Scientist: The target is a LAGLIDADG domain-containing homing endonuclease protein from Enterococcus.

Target sequence: MGLKLSEQERKIATILSTGVVYTIIIDSSVDCQDPSKQNKLHKLGVWKYFNGKKNKGTLTSTLSKNELLDKLEFIFGKNMISLKKSNGSPFQGLPI

Starting minibinder: SKEEKKEQKEAKKEAKALFKEIEKKIKDTKKIASKDEIKFLDAILKNAKRYGKKNPDALEVAVVNDLALELVDLIEERVKANN

The predicted pose of the binder on its target:
């Protein structure tokens, strides 16, 4: 295919075509508003519905479930994370 | 629970609004896009529509639609700048 995507376009297209949507619940005892923890969270992928008043969010990430769980437990502590992997992939037919 | 139902209802409204924006921007961008870009934009729309139909979790659909719209916005901006 002769398509030439910008670097930013390619990054998002890769997340959509190869990434996984996760639902993440962090134990209610954890302060998710801690700035140092917030910086680490945003490196894991693209978040939605997490920066508010809940210890629950949705993340689209290229990390596997085990990799993501390991990173989240490093940030918040062992046994503080409930992680659900979405049924099905976002964009399976996206030509990149 | 009632809180989960409210959350899903709000996310469904947002997912619908995001999808409508994706449709509009793709239609407009295709008017000036290359053949290869048109194929890519069509694939984005097809995938976003399929994912929204097959996935009952509106939070997940809204996240995917938000990412897809960002991609379409970037393509539109670049295509307009090149024309």
């Amino acid at each position: 295919m002769g398509l030439k995507l910008s670097e930013q376009e390619r990054k998002i297209a890769t997340i959509l075509s190869t990434g996984v949507v996760y639902t993440i619940i962090i134990d209610s005892s954890v302060d998710c508003q801690d700035p140092s923890k917030q910086n680490k969270l945003h490196k894991l992928g693209v978040w939605k519905y997490f920066n508010g008043k809940k210890n629950k969010g949705t993340l689209t990430s290229t990390l596997s479930k085990n990799e993501l769980l390991d990173k989240l437990e490093f940030i918040f502590g062992k046994n503080m994370i409930s992680l659900k992997k979405s049924n099905g992939s976002p964009f399976q037919g996206l030509p990149i | 629970s009632k809180e989960e139902k409210k959350e899903q209802k709000e996310a469904k409204k947002e997912a619908k609004a995001l999808f409508k924006e994706i449709e509009k921007k793709i239609k407009d961008t295709k008017k000036i896009a290359s053949k290869d870009e048109i194929k890519f934009l069509d694939a984005i729309l097809k995938n976003a529509k399929r994912y929204g139909k097959k996935n009952p979790d509106a939070l997940e659909v809204a996240v995917v639609n938000d990412l897809a719209l960002e991609l379409v916005d970037l393509i539109e901006e670049r295509v307009k700048a090149n024309n």

Colleague: All structures and binding outcomes here are predictions, with no affinity measurements behind them.

Scientist: What do the binder mutations I26->V and I75->V do?

Colleague: Predicted binding is essentially unchanged, so the starting design remains the template. Position 26, in helix 1, has no lasting target contact either way. In helix 3, valine rests against target E9 as isoleucine did, despite having one carbon fewer.

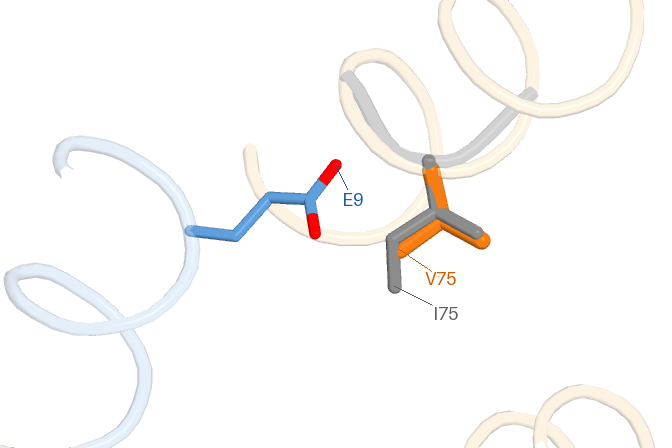
I75->V beside target E9, with the old side chain gray, the new one orange and target residues blue. In every panel, a dashed line is a polar contact in that particular model; a bond that most other predictions lack is treated as absent in the text.

Scientist: And E70->Q together with I75->V?

Colleague: That is predicted to improve binding, and becomes the template. Binder E70 lay against target I12, which Q70 only grazes, while V75 still meets target E9. Since I75->V brought no gain earlier, E70->Q is the likelier cause, perhaps by removing a charge beside a hydrophobic residue.

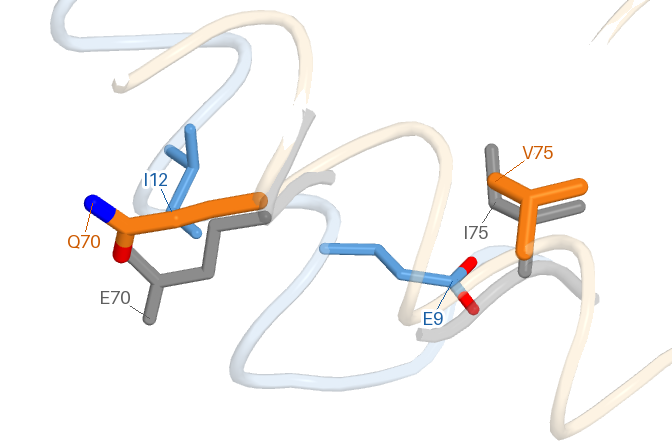
E70->Q and I75->V with target E9 and I12.

Scientist: What about R50->S and A62->Q?

Colleague: The modelled interface deteriorates. In helix 2, serine loses the arginine's contact with target Q92. Binder A62 fitted against target K48 and Y49, whereas glutamine just brushes K48. Binder E14 also loses its links to both, including the K48 salt bridge. Either mutation could be responsible.

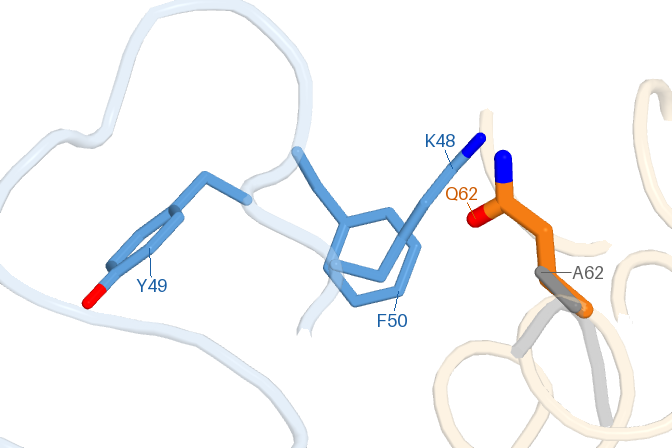
A62->Q near target K48, Y49 and F50.

Scientist: Suppose the next step is D36->E with V75->I.

Colleague: Expected affinity holds level, and the template stays. The longer E36 still touches target G2 and L3 but drops the hydrogen bond to G2's backbone. Binder I75 meets target E9 just as valine does.

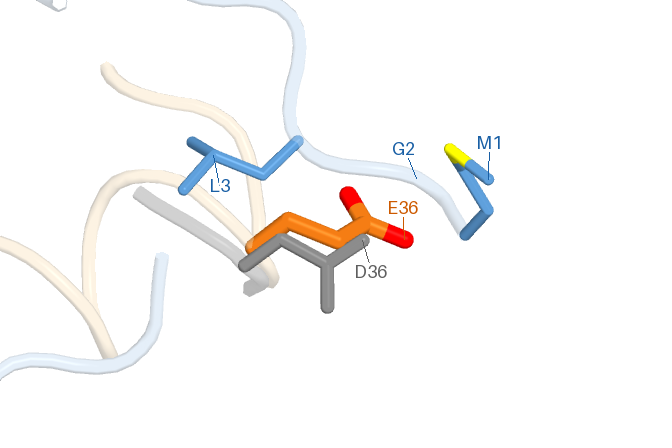
D36->E beside target M1, G2 and L3.

Scientist: How do R50->W and L67->Q fare?

Colleague: They are predicted to weaken binding greatly, and no reliable bound arrangement emerges. In the template, binder R50 touches target Q92, and L67 nestles among target L16, V46 and T60. A polar amide probably suits that largely hydrophobic patch poorly, though the bulky tryptophan may contribute.

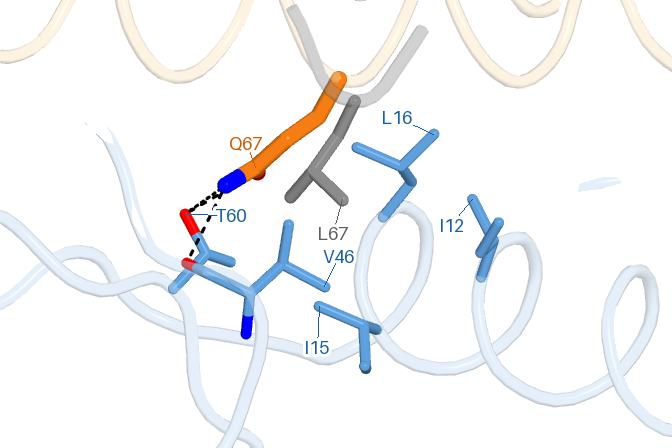
L67->Q among target I12, I15, L16, V46 and T60.

Scientist: Then E7->Y and I44->L?

Colleague: This pair is expected to reduce affinity. Tyrosine trades binder E7's salt bridge with target K56 for packing on target F50, N51 and K53. Binder L44 keeps target F91 and adds L94. Salt bridges from binder D57 and E60 to target K84 also vanish, so lost charge pairing may outweigh the added packing.

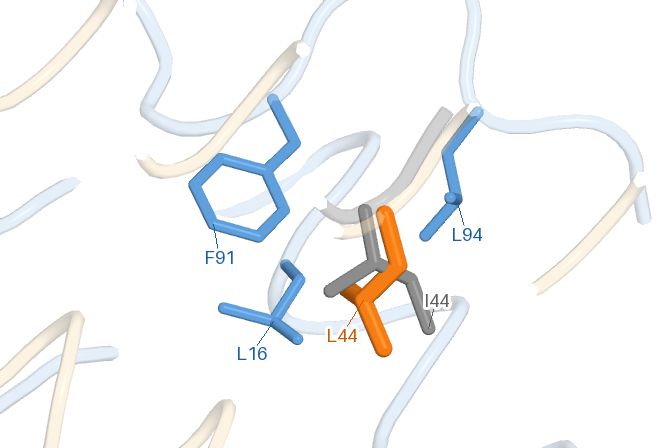
I44->L near target L16, F91 and L94.

Scientist: What happens with I44->V and R78->M?

Colleague: The variant is predicted to bind much more weakly, in a shifted position. Binder V44 leaves target F91 for L94. Methionine cannot form R78's salt bridge with target E9 and lies against target L3, K4 and L5 instead. Binder E7 and E14 lose their salt bridges too.

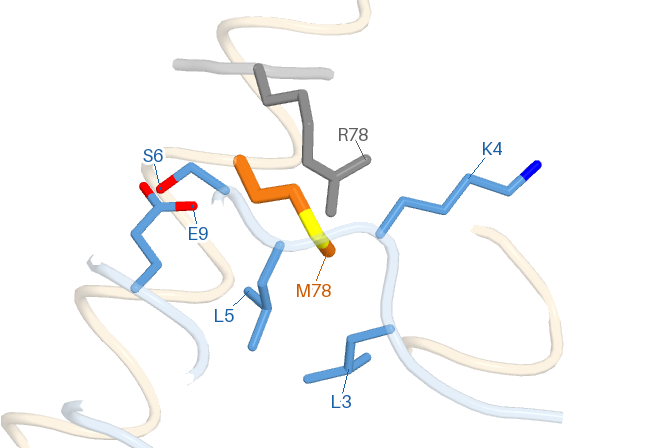
R78->M with target L3, K4, L5, S6 and E9.

Scientist: And I44->R with R78->S?

Colleague: The modelled interface deteriorates sharply, leaving no trustworthy pose to read contacts from. Plausibly, arginine is a poor substitute for isoleucine against target F91, while serine lacks the reach and charge to pair with target E9.

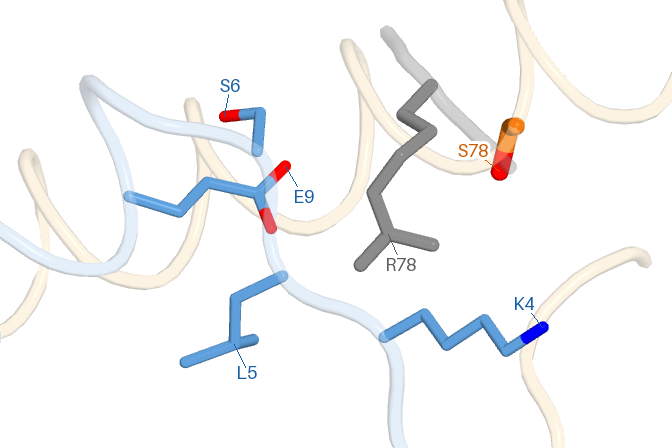
R78->S laid onto the template's pose, near target K4, L5, S6 and E9.

Scientist: What do A43->S and V63->S do?

Colleague: They are expected to enhance affinity greatly, giving a new template. Binder position 43 skims target L94 and P95 either way, with serine also brushing G93. Binder V63 sat against target V21, K48 and T58, and S63 instead hydrogen-bonds to T58. A small hydroxyl partner may suit that threonine, although neither mutation appears alone.

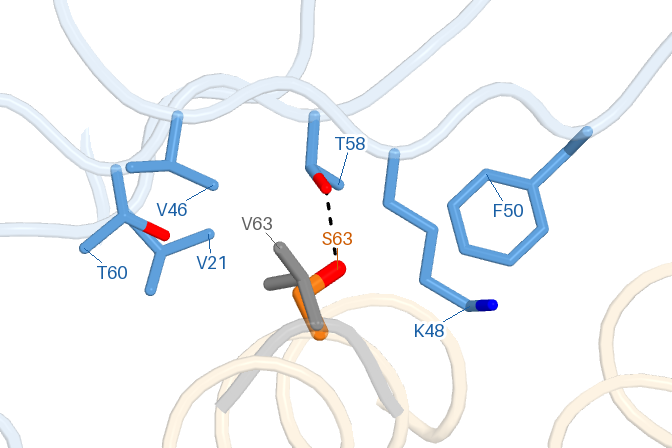
V63->S among target V21, V46, K48, F50, T58 and T60.

Scientist: How about L59->Y and A68->Y?

Colleague: That is predicted to impair binding severely. Both sit in helix 3. Position 59 moves from target F50 to Y49 and T58, while Y68 presses on target L16 and L94, where alanine only grazed L16 and F91. The binder shifts, and its I44 and N47 lose target F91, suggesting too much added bulk.

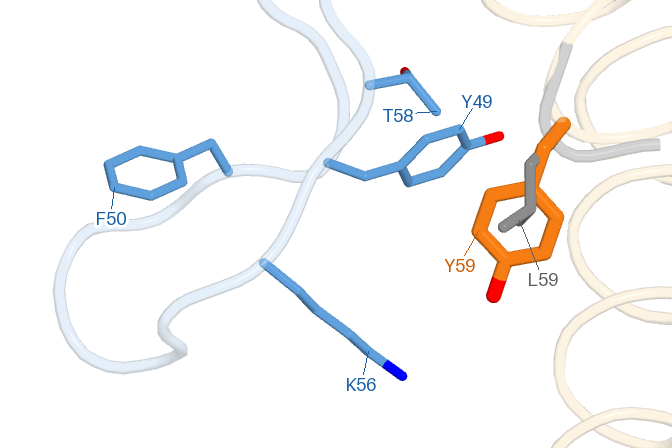
L59->Y near target Y49, F50, K56 and T58.

Scientist: And E14->L with V75->S?

Colleague: Predicted binding stays about the same, as does the template. Leucine gives up binder E14's salt bridge with target K48, and S75 hardly reaches target E9. Those contacts seem dispensable here, or are offset as binder A11 meets target F50 and binder R78 meets target L5.

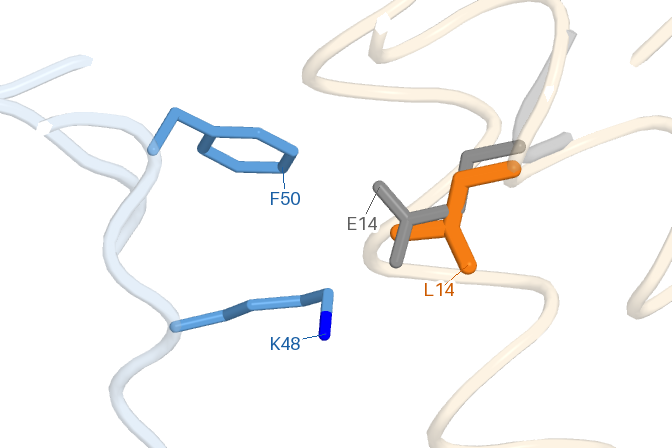
E14->L beside target K48 and F50.

Scientist: What follows from N47->D and L67->F?

Colleague: The pair is predicted to weaken binding substantially. Binder D47 keeps the contact with target F91 and the hydrogen bond to Q92's backbone, but adds a charge there. Binder F67 retains target L16, V46 and T60, exchanging I12 for K48. Binder I44 loses target F91. The ring may fit poorly, or the charge may be costly.

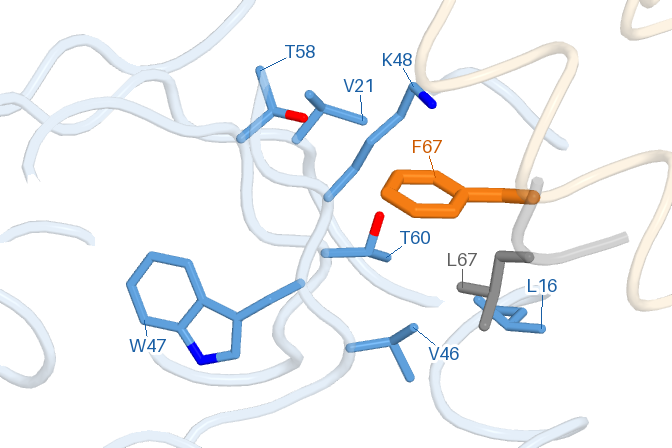
L67->F among target L16, V21, V46, W47, K48, T58 and T60.

Scientist: Now I44->Q and L59->D?

Colleague: Expected affinity is greatly reduced, and the binder has no dependable placement. The template's I44 and L59 lie against target F91 and F50 respectively, so both mutations presumably take a hydrophobic partner away from an aromatic ring.

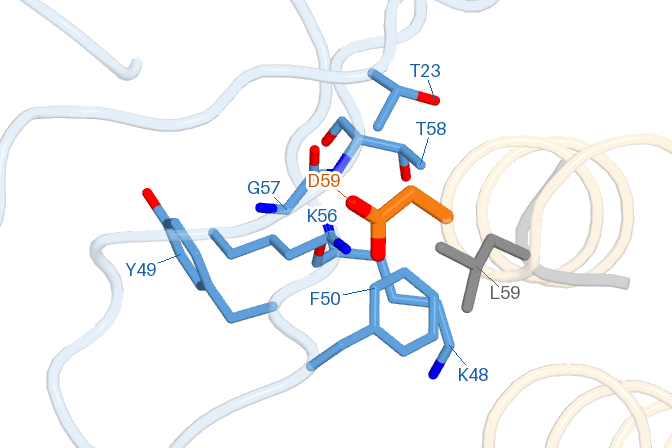
L59->D laid onto the template's pose, near target K48, Y49, F50, K56 and T58.

Scientist: What about I44->L with Y51->F?

Colleague: The modelled interface is comparable, so the template stands. Binder L44 still meets target F91, and F51 covers target P90 without needing tyrosine's hydroxyl. Leucine being tolerated here points to E7->Y in the earlier loss, though the template was different then.

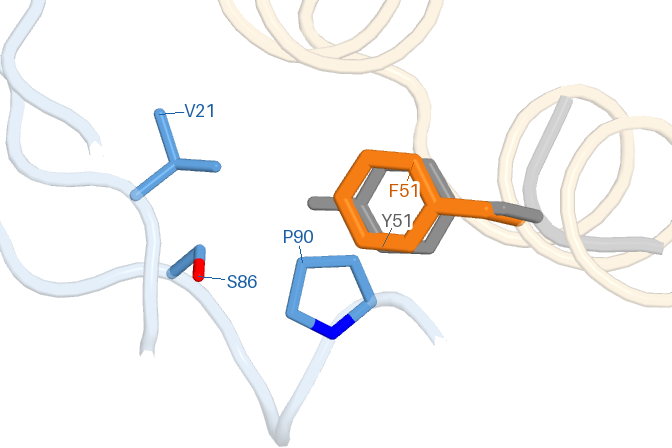
Y51->F near target V21, S86 and P90.

Scientist: And L59->A with R78->M?

Colleague: This variant is predicted to bind far more weakly. Alanine loses leucine's hold on target F50, and M78 again abandons target E9 for L3, K4 and L5. Binder E7's salt bridge to target K56 also goes. Every R78 replacement so far accompanies a large predicted loss, though always alongside another mutation.

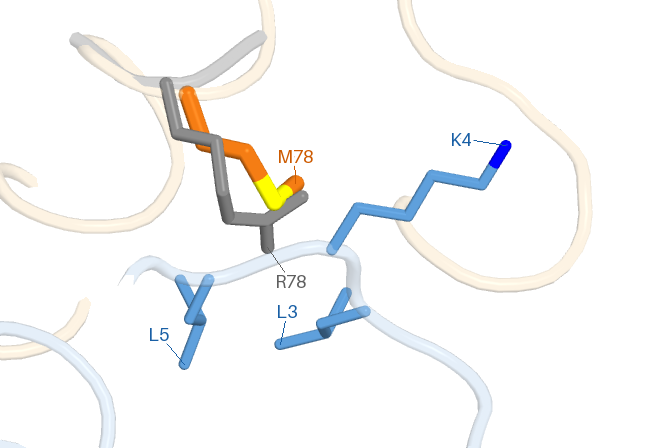
R78->M with the old binder laid onto the new pose, beside target L3, K4 and L5.

Scientist: How do L59->V and A62->T turn out?

Colleague: Expected affinity is largely unaltered, and neither is kept. Valine preserves the contact with target F50, suggesting a branched aliphatic residue suffices. Binder T62 leans on target K48, which alanine scarcely reached, with no evident benefit.

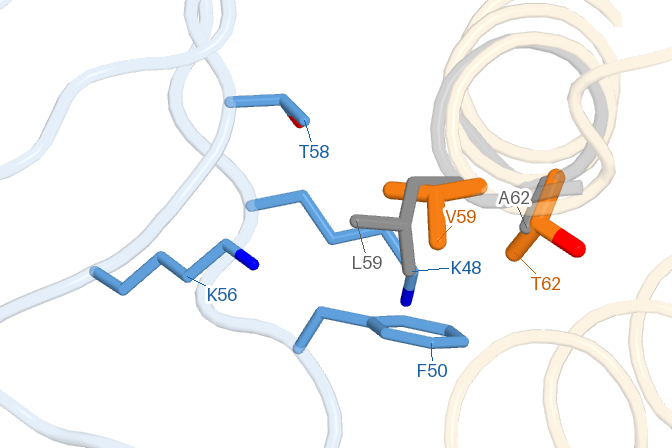
L59->V and A62->T with target K48, F50, K56 and T58.

Scientist: Which design is best overall?

Colleague: The template carrying A43->S, V63->S, E70->Q and I75->V. It is predicted to bind much more tightly than the start, with a confidently modelled interface.

Final minibinder: SKEEKKEQKEAKKEAKALFKEIEKKIKDTKKIASKDEIKFLDSILKNAKRYGKKNPDALEVASVNDLALQLVDLVEERVKANN

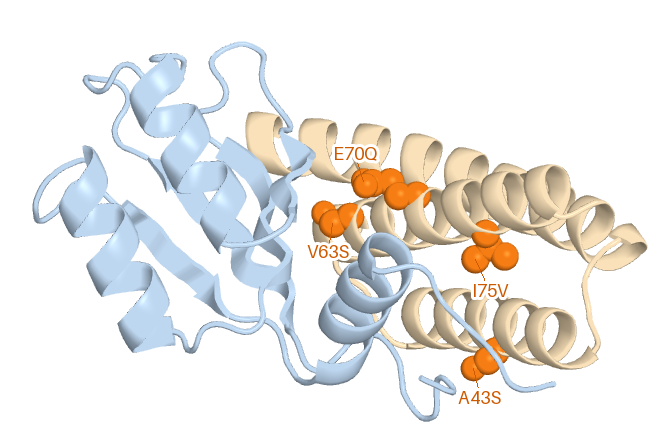
The final complex, with the target pale blue, the binder pale orange and side chains that differ from the start as orange spheres.

Scientist: So what does this target want from a binder?

Colleague: The predictions favor hydrophobic packing supported by specific polar pairs. Binder F40 covers target L3, L5 and L94 through I96, and binder L67 sits among target I12, L16, V46 and T60. Isoleucine or leucine at binder 44 suits target F91, leucine or valine at 59 suits F50, and an aromatic ring at 51 covers P90.

They also favor binder R78 opposite target E9, binder E7 opposite target K56, serines at binder 43 and 63, the latter bonding to target T58, and neutral glutamine at 70. Binder positions 14 and 75 are more forgiving.

They disfavor polar residues at binder 44, 59 and 67, added aromatic bulk at 59, 67 and 68, shrinking 44 to valine or 59 to alanine, and replacing R78. Because the mutations come in pairs, each single-position preference remains an inference.